# Computational Design of a Nanobody Against the MakABE Regulator of Pseudomonas

The target is the alpha-pore-forming tripartite toxin MakABE regulator from Pseudomonas, possibly a single domain of it. The structures and the changes in binding described here are both computed, by a model that scores predicted interfaces, and none has been measured. Residues are numbered sequentially along each chain as shown.

Target sequence: MSSISALIVIDTDGALASGSAMDNAYLVDTKGYLGSWGEGTSTLNTVCQDGQVVIWSIAALNPNADVAITGFLGEMVSSGICRPSTNGPQGDQLWSGLVQSRQQFACFAYTVTLSVAGKSMSLNSSLKIA

Starting nanobody: QVQLVESGGGLVQAGGSLRLSCAASGLGGYILGSGWFRQAPGKEREFVAAIDVNGITDYADSVKGRFTISRDNSKNTQYLQMNSLKPEDTAVYYCAAKVFRRRGPPEILEYWGQGTQVTVSS

The two are predicted to dock like this:
């Protein structure tokens, strides 16, 4: 069973200067390693299949910048398709959730809540069940 | 000019081991993830293994438990340890990387090595 890794890359200087994580975030998923390399935008649809585990992680372009995922909201969560949580020593930097398609092959929106150098921010993305 | 150079391929008997290396040079950016793909004659290129900037790994089902990907950030080098090799592992192995680069607008770029041959004999 292979998992999907969705890496959120934050330009922390840009996010703090503008107040917008959305304009300074880039999502990369592991789907891009399987034959086509993925999107480098803040609105990338993550493609997955029922029964897969998605692992969300976050990294800052600035090595000393303090960034963290603080939670997940939106249709993906409220519908029960995927409810990410964190249980490990990585704490707020690694979150995982099991995809339960419930016979739905569609895109489900979600919001990732973040801490960027202590400041609350968020970004919107989606999970596509194929 | 980013270059990825594979090494460590060769001929090995079934059941043997090889360690592939992929050294990156000329980086004007930040490596977000890297990995290995392989292509056997007459077949499509297939995913083998990947490791991202946070150390999260992923493997093709056909190599799980036998192959291990790792990275040495101080040398901009990733490694693929291949154990319990089988004749069906015979292929050209390519390393690949995704790099975030800020030369003007931010961008994510894909780079590929030229490949290294791995041949596993019975």
């Amino acid at each position: 069973m292979s998992s999907i890794s969705a890496l959120i890359v934050i330009d922390t200087d840009g996010a703090l200067a503008s107040g917008s994580a959305m304009d300074n975030a880039y999502l990369v998923d592991t789907k891009g390693y399987l034959g086509s390399w993925g999107e480098g935008t803040s609105t990338l649809n993550t493609v997955c299949q029922d029964g897969q585990v998605v692992i969300w992680s976050i990294a800052a372009l600035n090595p000393n910048a303090d960034v963290a995922i603080t939670g997940f909201l939106g249709e993906m969560v409220s519908s029960g398709i995927c409810r990410p949580s964190t249980n490990g020593p990585q704490g707020d930097q690694l979150w995982s959730g099991l995809v339960q398609s419930r016979q739905q092959f569609a895109c489900f929106a979600y919001t990732v809540t973040l801490s960027v150098a202590g400041k609350s921010m968020s970004l919107n993305s989606s999970l596509k069940i194929a | 000019q980013v270059q990825l150079v594979e090494s460590g391929g060769g001929l090995v008997q079934a059941g043997g081991s090889l360690r592939l290396s992929c050294a990156a040079s000329g980086l004007g950016g930040y490596i977000l993830g890297s990995g290995w793909f392989r292509q056997a004659p007459g077949k499509e290129r297939e995913f083998v293994a990947a490791i991202d900037v946070n150390g999260i790994t992923d493997y093709a089902d056909s190599v799980k438990g036998r192959f291990t990907i790792s990275r040495d950030n101080s040398k901009n080098t990733q490694y693929l340890q291949m154990n319990s090799l089988k004749p069906e592992d015979t292929a050209v192995y390519y390393c690949a990387a995704k790099v975030f680069r800020r030369r003007g607008p931010p961008e994510i770029l894909e780079y590929w090595g030229q490949g290294t041959q791995v041949t596993v004999s019975s």

1. The first design combines two changes in CDR3 of the starting nanobody, K98R and F100S. In the starting design, K98 lies against the target's Y33, and F100 rests on the target's Y26 and L61. The pair underperforms the starting design in silico, so the latter remains the running best. Neither new side chain is placed with confidence, so its contacts cannot be read. Serine is small and polar, and probably covers Y26 and L61 less well than an aromatic ring, but the two changes are not separated here.

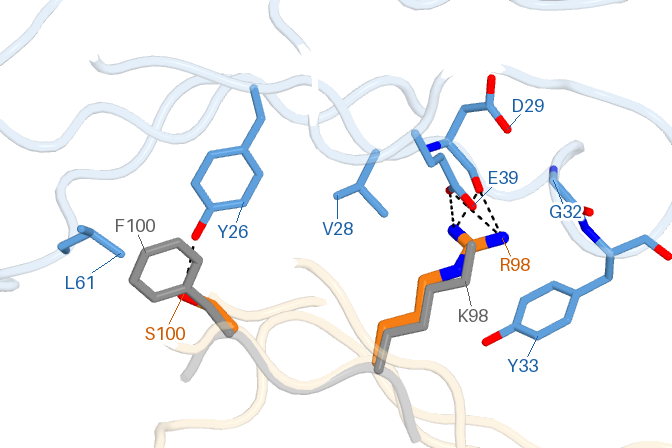
Close-up of K98R and F100S with target residues Y26, V28, D29, G32, Y33, E39 and L61; the old side chains are gray, the new ones orange and the target's residues blue. These views use one predicted model apiece and draw its polar contacts as dashes; some don't hold up in repeat predictions, and the text doesn't count them.

2. The second design makes a single change, R102N, also in CDR3. R102 forms a salt bridge with D11, in a loop of the target. In silico, the change underperforms the running best, which stays as it is. The model gives no reliable position for N102. Because asparagine carries no charge, it cannot replace the salt bridge to D11, and this is the likeliest reason for the result.

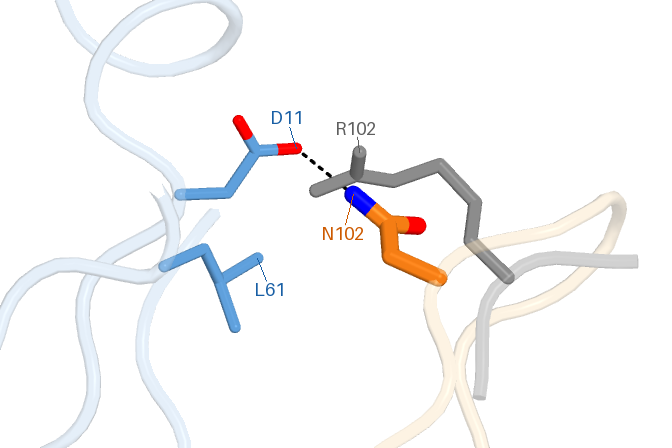
Close-up of R102N with target residues D11 and L61.

3. The third design carries E110M, near the end of CDR3, where E110 has no lasting contact with the target. It performs on a par with the running best in silico and is not carried forward. M110 makes no lasting contact either. Elsewhere, the side chain of the binder's Y30 gains a hydrogen bond to the backbone of the target's A60, without a visible benefit. A position that does not touch the target may simply tolerate either side chain.

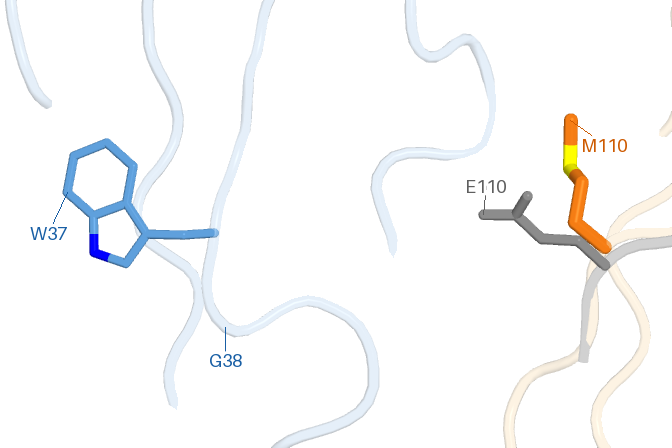
Close-up of E110M with target residues W37 and G38.

4. The fourth design pairs N54D in CDR2 with I108V in CDR3. N54 has only light contact with the target's L7, S57, I58 and A59, while I108 sits against V28 and G40. Together the changes underperform the running best in silico, and it is kept. The predicted positions of D54 and V108 are both uncertain. The new negative charge at 54 may be poorly matched to a patch that offers it no positive partner, though the pair leaves the blame undivided.

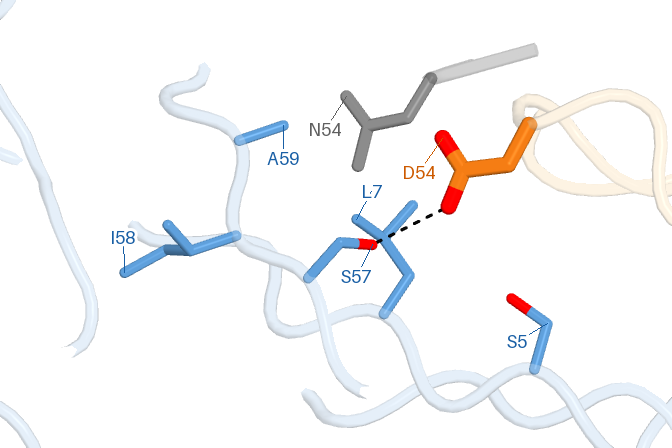
Close-up of N54D with target residues S5, L7, S57, I58 and A59.

5. The fifth design joins A96L to F100K, both in CDR3. A96 has no steady contact with the target; F100 again covers Y26 and L61. This design, too, underperforms in silico, and the running best is unchanged. Neither L96 nor K100 has a trustworthy placement. A charged lysine is probably a poor substitute for an aromatic ring beside Y26 and L61, but any effect of A96L is mixed in.

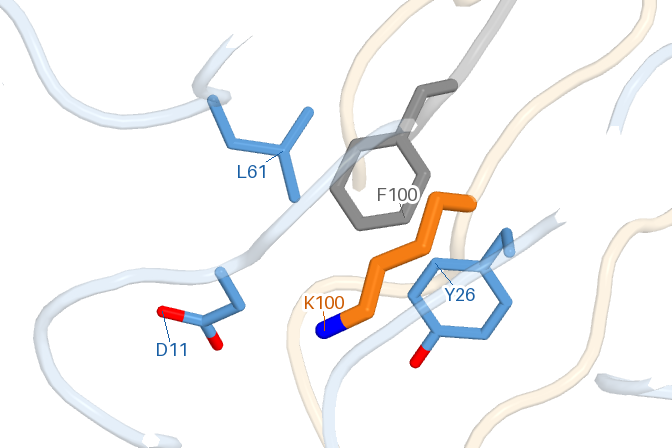
Close-up of F100K with target residues D11, Y26 and L61.

6. The sixth design combines D58L in CDR2 with F100H in CDR3. D58 lightly touches S2 and S3 of the target, and F100 has its usual place on Y26 and L61. The running best outperforms this pair in silico and is retained. No dependable contacts are predicted for L58 or H100. Leucine cannot form the polar interactions open to an aspartate near serines, and histidine is more polar than phenylalanine; either change could contribute.

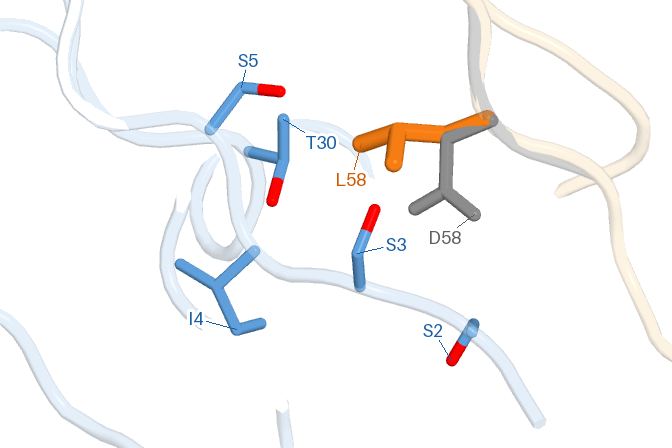
Close-up of D58L, laid onto the earlier design's pose, with target residues S2, S3, I4, S5 and T30.

7. The seventh design has two changes in CDR2, N54Y and Y59F. N54 grazes the target's L7, S57, I58 and A59, and Y59 grazes S2. In silico the design underperforms, leaving the running best in place. The model is unsure where Y54 and F59 lie. Tyrosine is much larger than asparagine and may not fit comfortably where N54 made only light contact, but Y59F could also play a part.

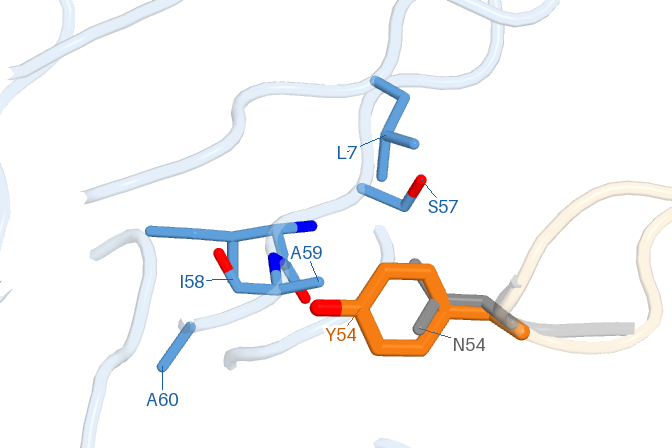
Close-up of N54Y, laid onto the earlier design's pose, with target residues L7, S57, I58, A59 and A60.

8. The eighth design changes two neighbouring prolines in CDR3, P105L and P106G. P105 has no steady contact with the target, while P106 rests on Y26. The pair outperforms the running best in silico and replaces it. L105 still finds no steady contact, and G106 only brushes Y26. The side chain of K98 gains a hydrogen bond to the backbone of the target's G32, while the binder's L32 no longer rests on L7. These contacts do not clearly explain the gain; glycine is more flexible than proline, which may let the loop settle differently.

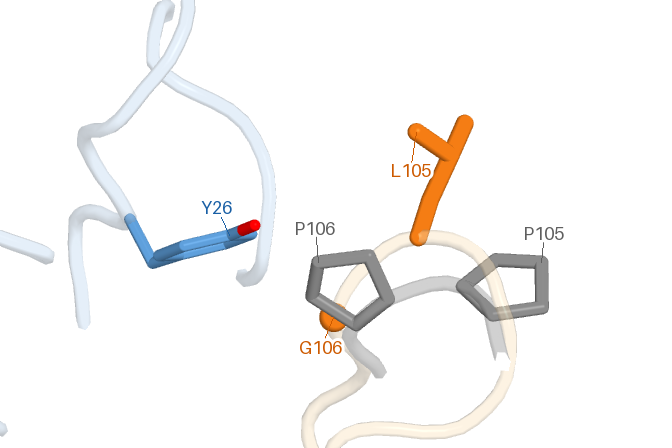
Close-up of P106G and P105L with target residue Y26.

9. The ninth design, built on that new running best, pairs D58T in CDR2 with R102K in CDR3. D58 now packs against the target's K31 and forms a salt bridge with it, and R102 keeps its salt bridge with D11. The design underperforms in silico and is set aside. Neither T58 nor K102 is confidently placed. Threonine has no charge to offer K31, which may be costly. Lysine does keep the positive charge at 102, so loss of charge there cannot be the explanation.

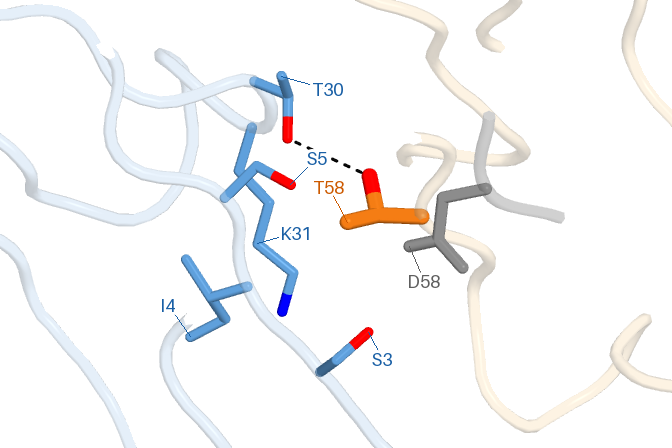
Close-up of D58T with target residues S3, I4, S5, T30 and K31.

10. The tenth design makes two CDR3 changes, F100N and R102H. F100 covers the target's Y26 and L61, and R102 is paired with D11. In silico it underperforms by a wide margin, and the running best stands. The model cannot settle either N100 or H102. The design replaces an apolar ring with a polar side chain and a firmly charged arginine with a histidine that is usually neutral, and both exchanges may count against it.

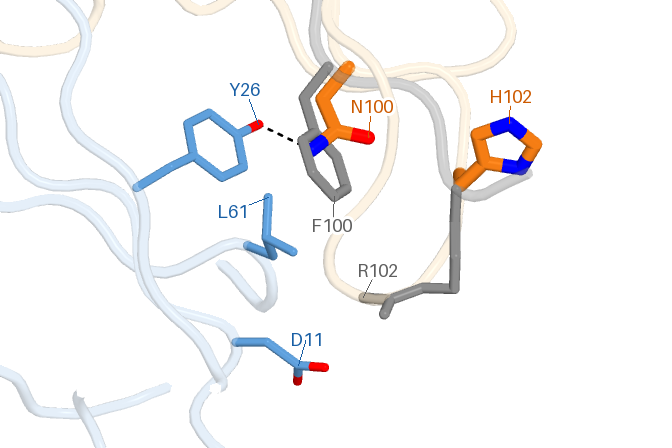
Close-up of F100N and R102H with target residues D11, Y26 and L61.

11. The eleventh design carries the single change G33I in CDR1. G33 has no side chain to offer and no steady contact with the target. The change outperforms the running best in silico and is carried forward. I33 packs against L7, V28 and T30 as the predicted pose shifts. I108 gains contact with Y26, whereas Y30 leaves L61, F37 leaves the target's Y33, and K98 loses its hydrogen bond to G32. The likely benefit is an apolar side chain where there was none, set against the target's L7 and V28.

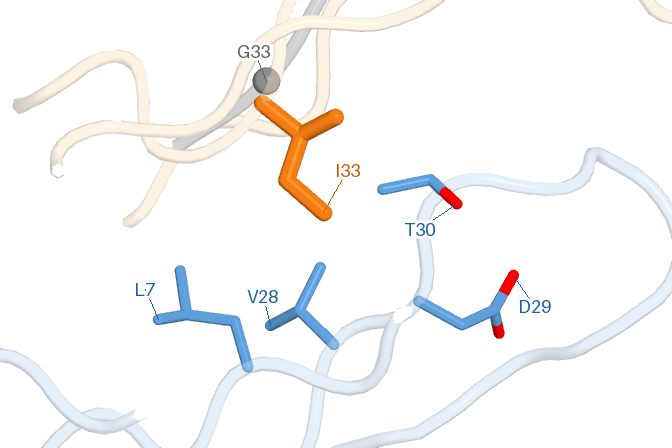
Close-up of G33I with target residues L7, V28, D29 and T30.

12. The twelfth design alters two adjacent CDR2 residues, D52L and V53M. D52 lightly touches the target's L7 and S57, and V53 lightly touches L7 and A59. Together they outperform the running best in silico and become part of it. L52 now packs on L7 and T30, and M53 on V9. The pose moves again: Y30 returns to L61, L32 reaches V28 and I33 reaches W37, while N54 loses a hydrogen bond to the backbone of I58, I56 leaves L94, and D58 loses its salt bridge with K31. Larger apolar side chains beside L7 and V9 probably outweigh these losses, though the share of each change is unknown.

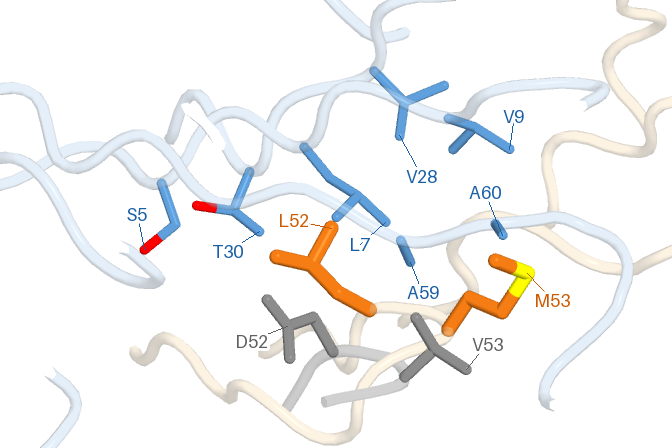
Close-up of D52L and V53M with target residues S5, L7, V9, V28, T30, A59 and A60.

13. The thirteenth design trims two side chains, I56V in CDR2 and I108V in CDR3. I56 lightly touches the target's S5, S57 and L94; I108 packs on Y26 and T43. In silico the design matches the running best, which is kept. V56 has the same light contacts, and V108 keeps Y26 but not T43. The pose shifts, with D58 gaining hydrogen bonds to S3 and S5, F37 moving from W37 to the target's Y33, I33 leaving W37 and L52 leaving T30. Valine is nearly as apolar as isoleucine, which may be why little changes.

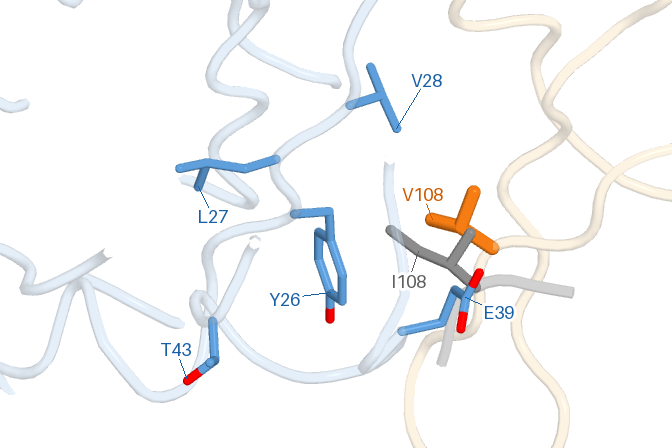
Close-up of I108V with target residues Y26, L27, V28, E39 and T43.

14. The fourteenth design tests I108V alone, with I108 again resting on Y26 and T43. It is neither better nor worse than the running best in silico, so nothing is carried forward. V108 packs on Y26 and G40. F37 gains the target's Y33 and K98 gains E39, while I33, F37 and A96 all leave W37. The similar apolar character of the two side chains probably suffices at this position.

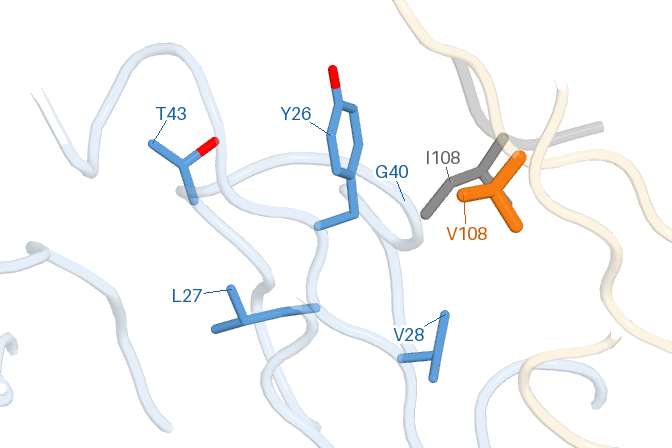
Close-up of I108V with target residues Y26, L27, V28, G40 and T43.

15. The fifteenth design adds G28T in CDR1 to I108V. G28 has no steady contact with the target, and I108 packs on Y26 and T43. The result in silico is again level, and the running best remains. T28 makes no steady contact, and V108 keeps Y26. I33 and F37 leave W37, and L52 leaves T30. With I108V already level by itself, G28T seems to add little, as might be expected of a side chain that does not reach the target.

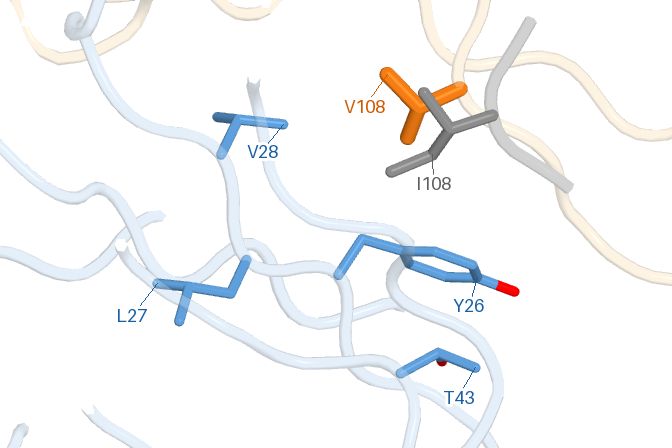
Close-up of I108V with target residues Y26, L27, V28 and T43.

16. The sixteenth design makes one change in CDR1, Y30I, where Y30 packs on the target's L61. Its performance in silico is equivalent to that of the running best, which is not replaced. I30 only skims L61. M53 gains L7 and A59, and I56 gains L94, but I33 and F37 leave W37 and L52 leaves T30. Gains and losses may roughly cancel.

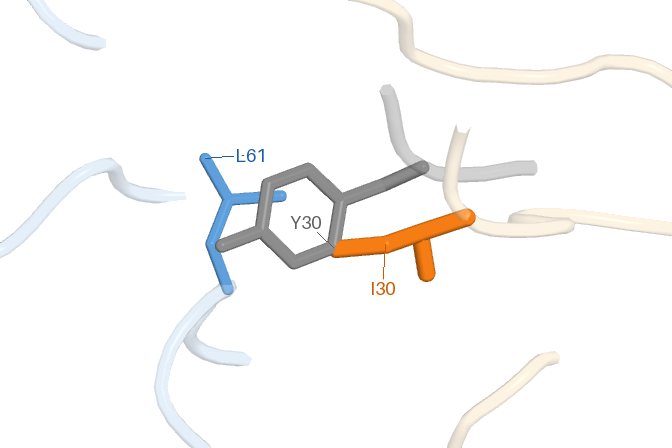
Close-up of Y30I with target residue L61.

17. The seventeenth design carries M53Y in CDR2, where M53 packs on the target's V9. Alone, this change underperforms the running best in silico and is dropped. Y53 packs on L61 instead and forms a hydrogen bond to its backbone. These new contacts do not explain the poorer result; the loss of an apolar contact with V9 may matter more.

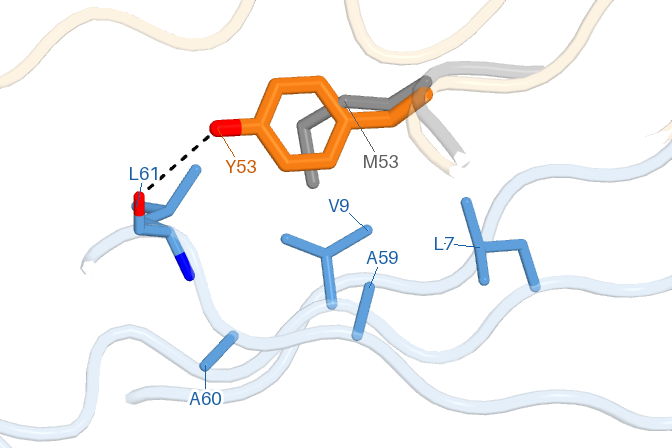
Close-up of M53Y with target residues L7, V9, A59, A60 and L61.

18. The eighteenth design joins N54Y in CDR2 to A97L in CDR3. N54 packs on the target's L7 and forms a hydrogen bond with S57, and A97 lightly touches W37. The design underperforms in silico, and the running best is kept. Y54 packs on A59 and P63 and bonds to the backbone of A60, while L97 has no steady contact. The pose shifts: D58 gains a hydrogen bond to S5, the backbone of G106 gains one to Y26, and I108 gains V28, but I33 and F37 leave W37 and L52 leaves T30. The bulk of tyrosine may displace a well-placed small polar residue, though A97L may also contribute.

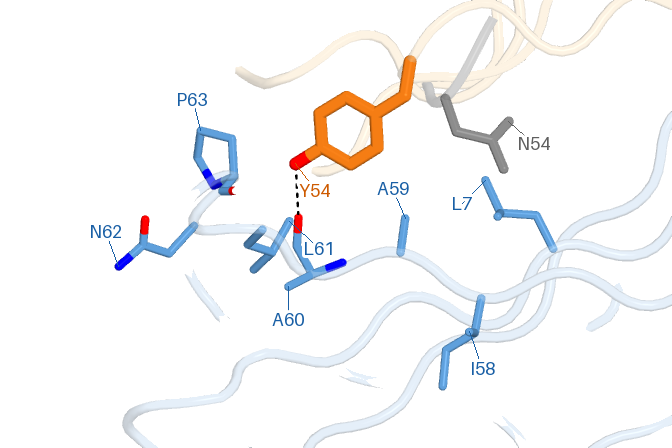
Close-up of N54Y with target residues L7, I58, A59, A60, L61, N62 and P63.

The overall best is therefore the twelfth design, which carries P105L, P106G, G33I, D52L and V53M. In silico it outperforms the starting nanobody by a wide margin, although its predicted interface is only moderately confident.

Final nanobody: QVQLVESGGGLVQAGGSLRLSCAASGLGGYILISGWFRQAPGKEREFVAAILMNGITDYADSVKGRFTISRDNSKNTQYLQMNSLKPEDTAVYYCAAKVFRRRGLGEILEYWGQGTQVTVSS

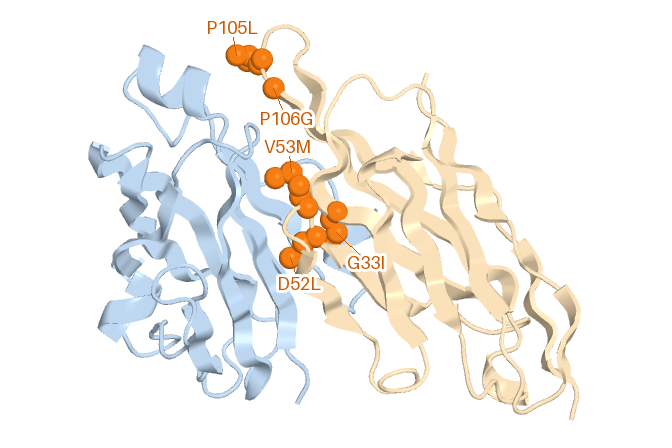
The whole final complex, with the target in pale blue, the binder in pale orange and the side chains that differ from the start as orange spheres.

What this target wants from a binder, as far as the predictions show, is an apolar core with a few well-placed polar contacts around it. The clearest single gain is isoleucine at binder position 33, against the target's L7, V28 and T30. Leucine at 52 and methionine at 53 extend that surface towards L7 and V9, but they are tested only as a pair; tyrosine at 53 is disfavored by itself.

In CDR3, the predictions favor phenylalanine at 100, on Y26 and L61. Serine, lysine, histidine and asparagine all accompany poorer results there, though always alongside a second change. Arginine at 102 suits D11: asparagine alone is worse, and lysine and histidine do no better in combination. Leucine at 105 with glycine at 106 is favored as a pair, for reasons the contacts leave open.

In CDR2, it appears prudent to keep asparagine at 54 and aspartate at 58, since every replacement tried there fares worse, again only in pairs. Other positions are more forgiving. Valine serves as well as isoleucine at 108, and isoleucine as well as tyrosine at 30. What the predictions advise against is putting polar or charged side chains in place of F100, giving up the arginine opposite D11, and placing a bulky tyrosine at 53 or, less certainly, at 54.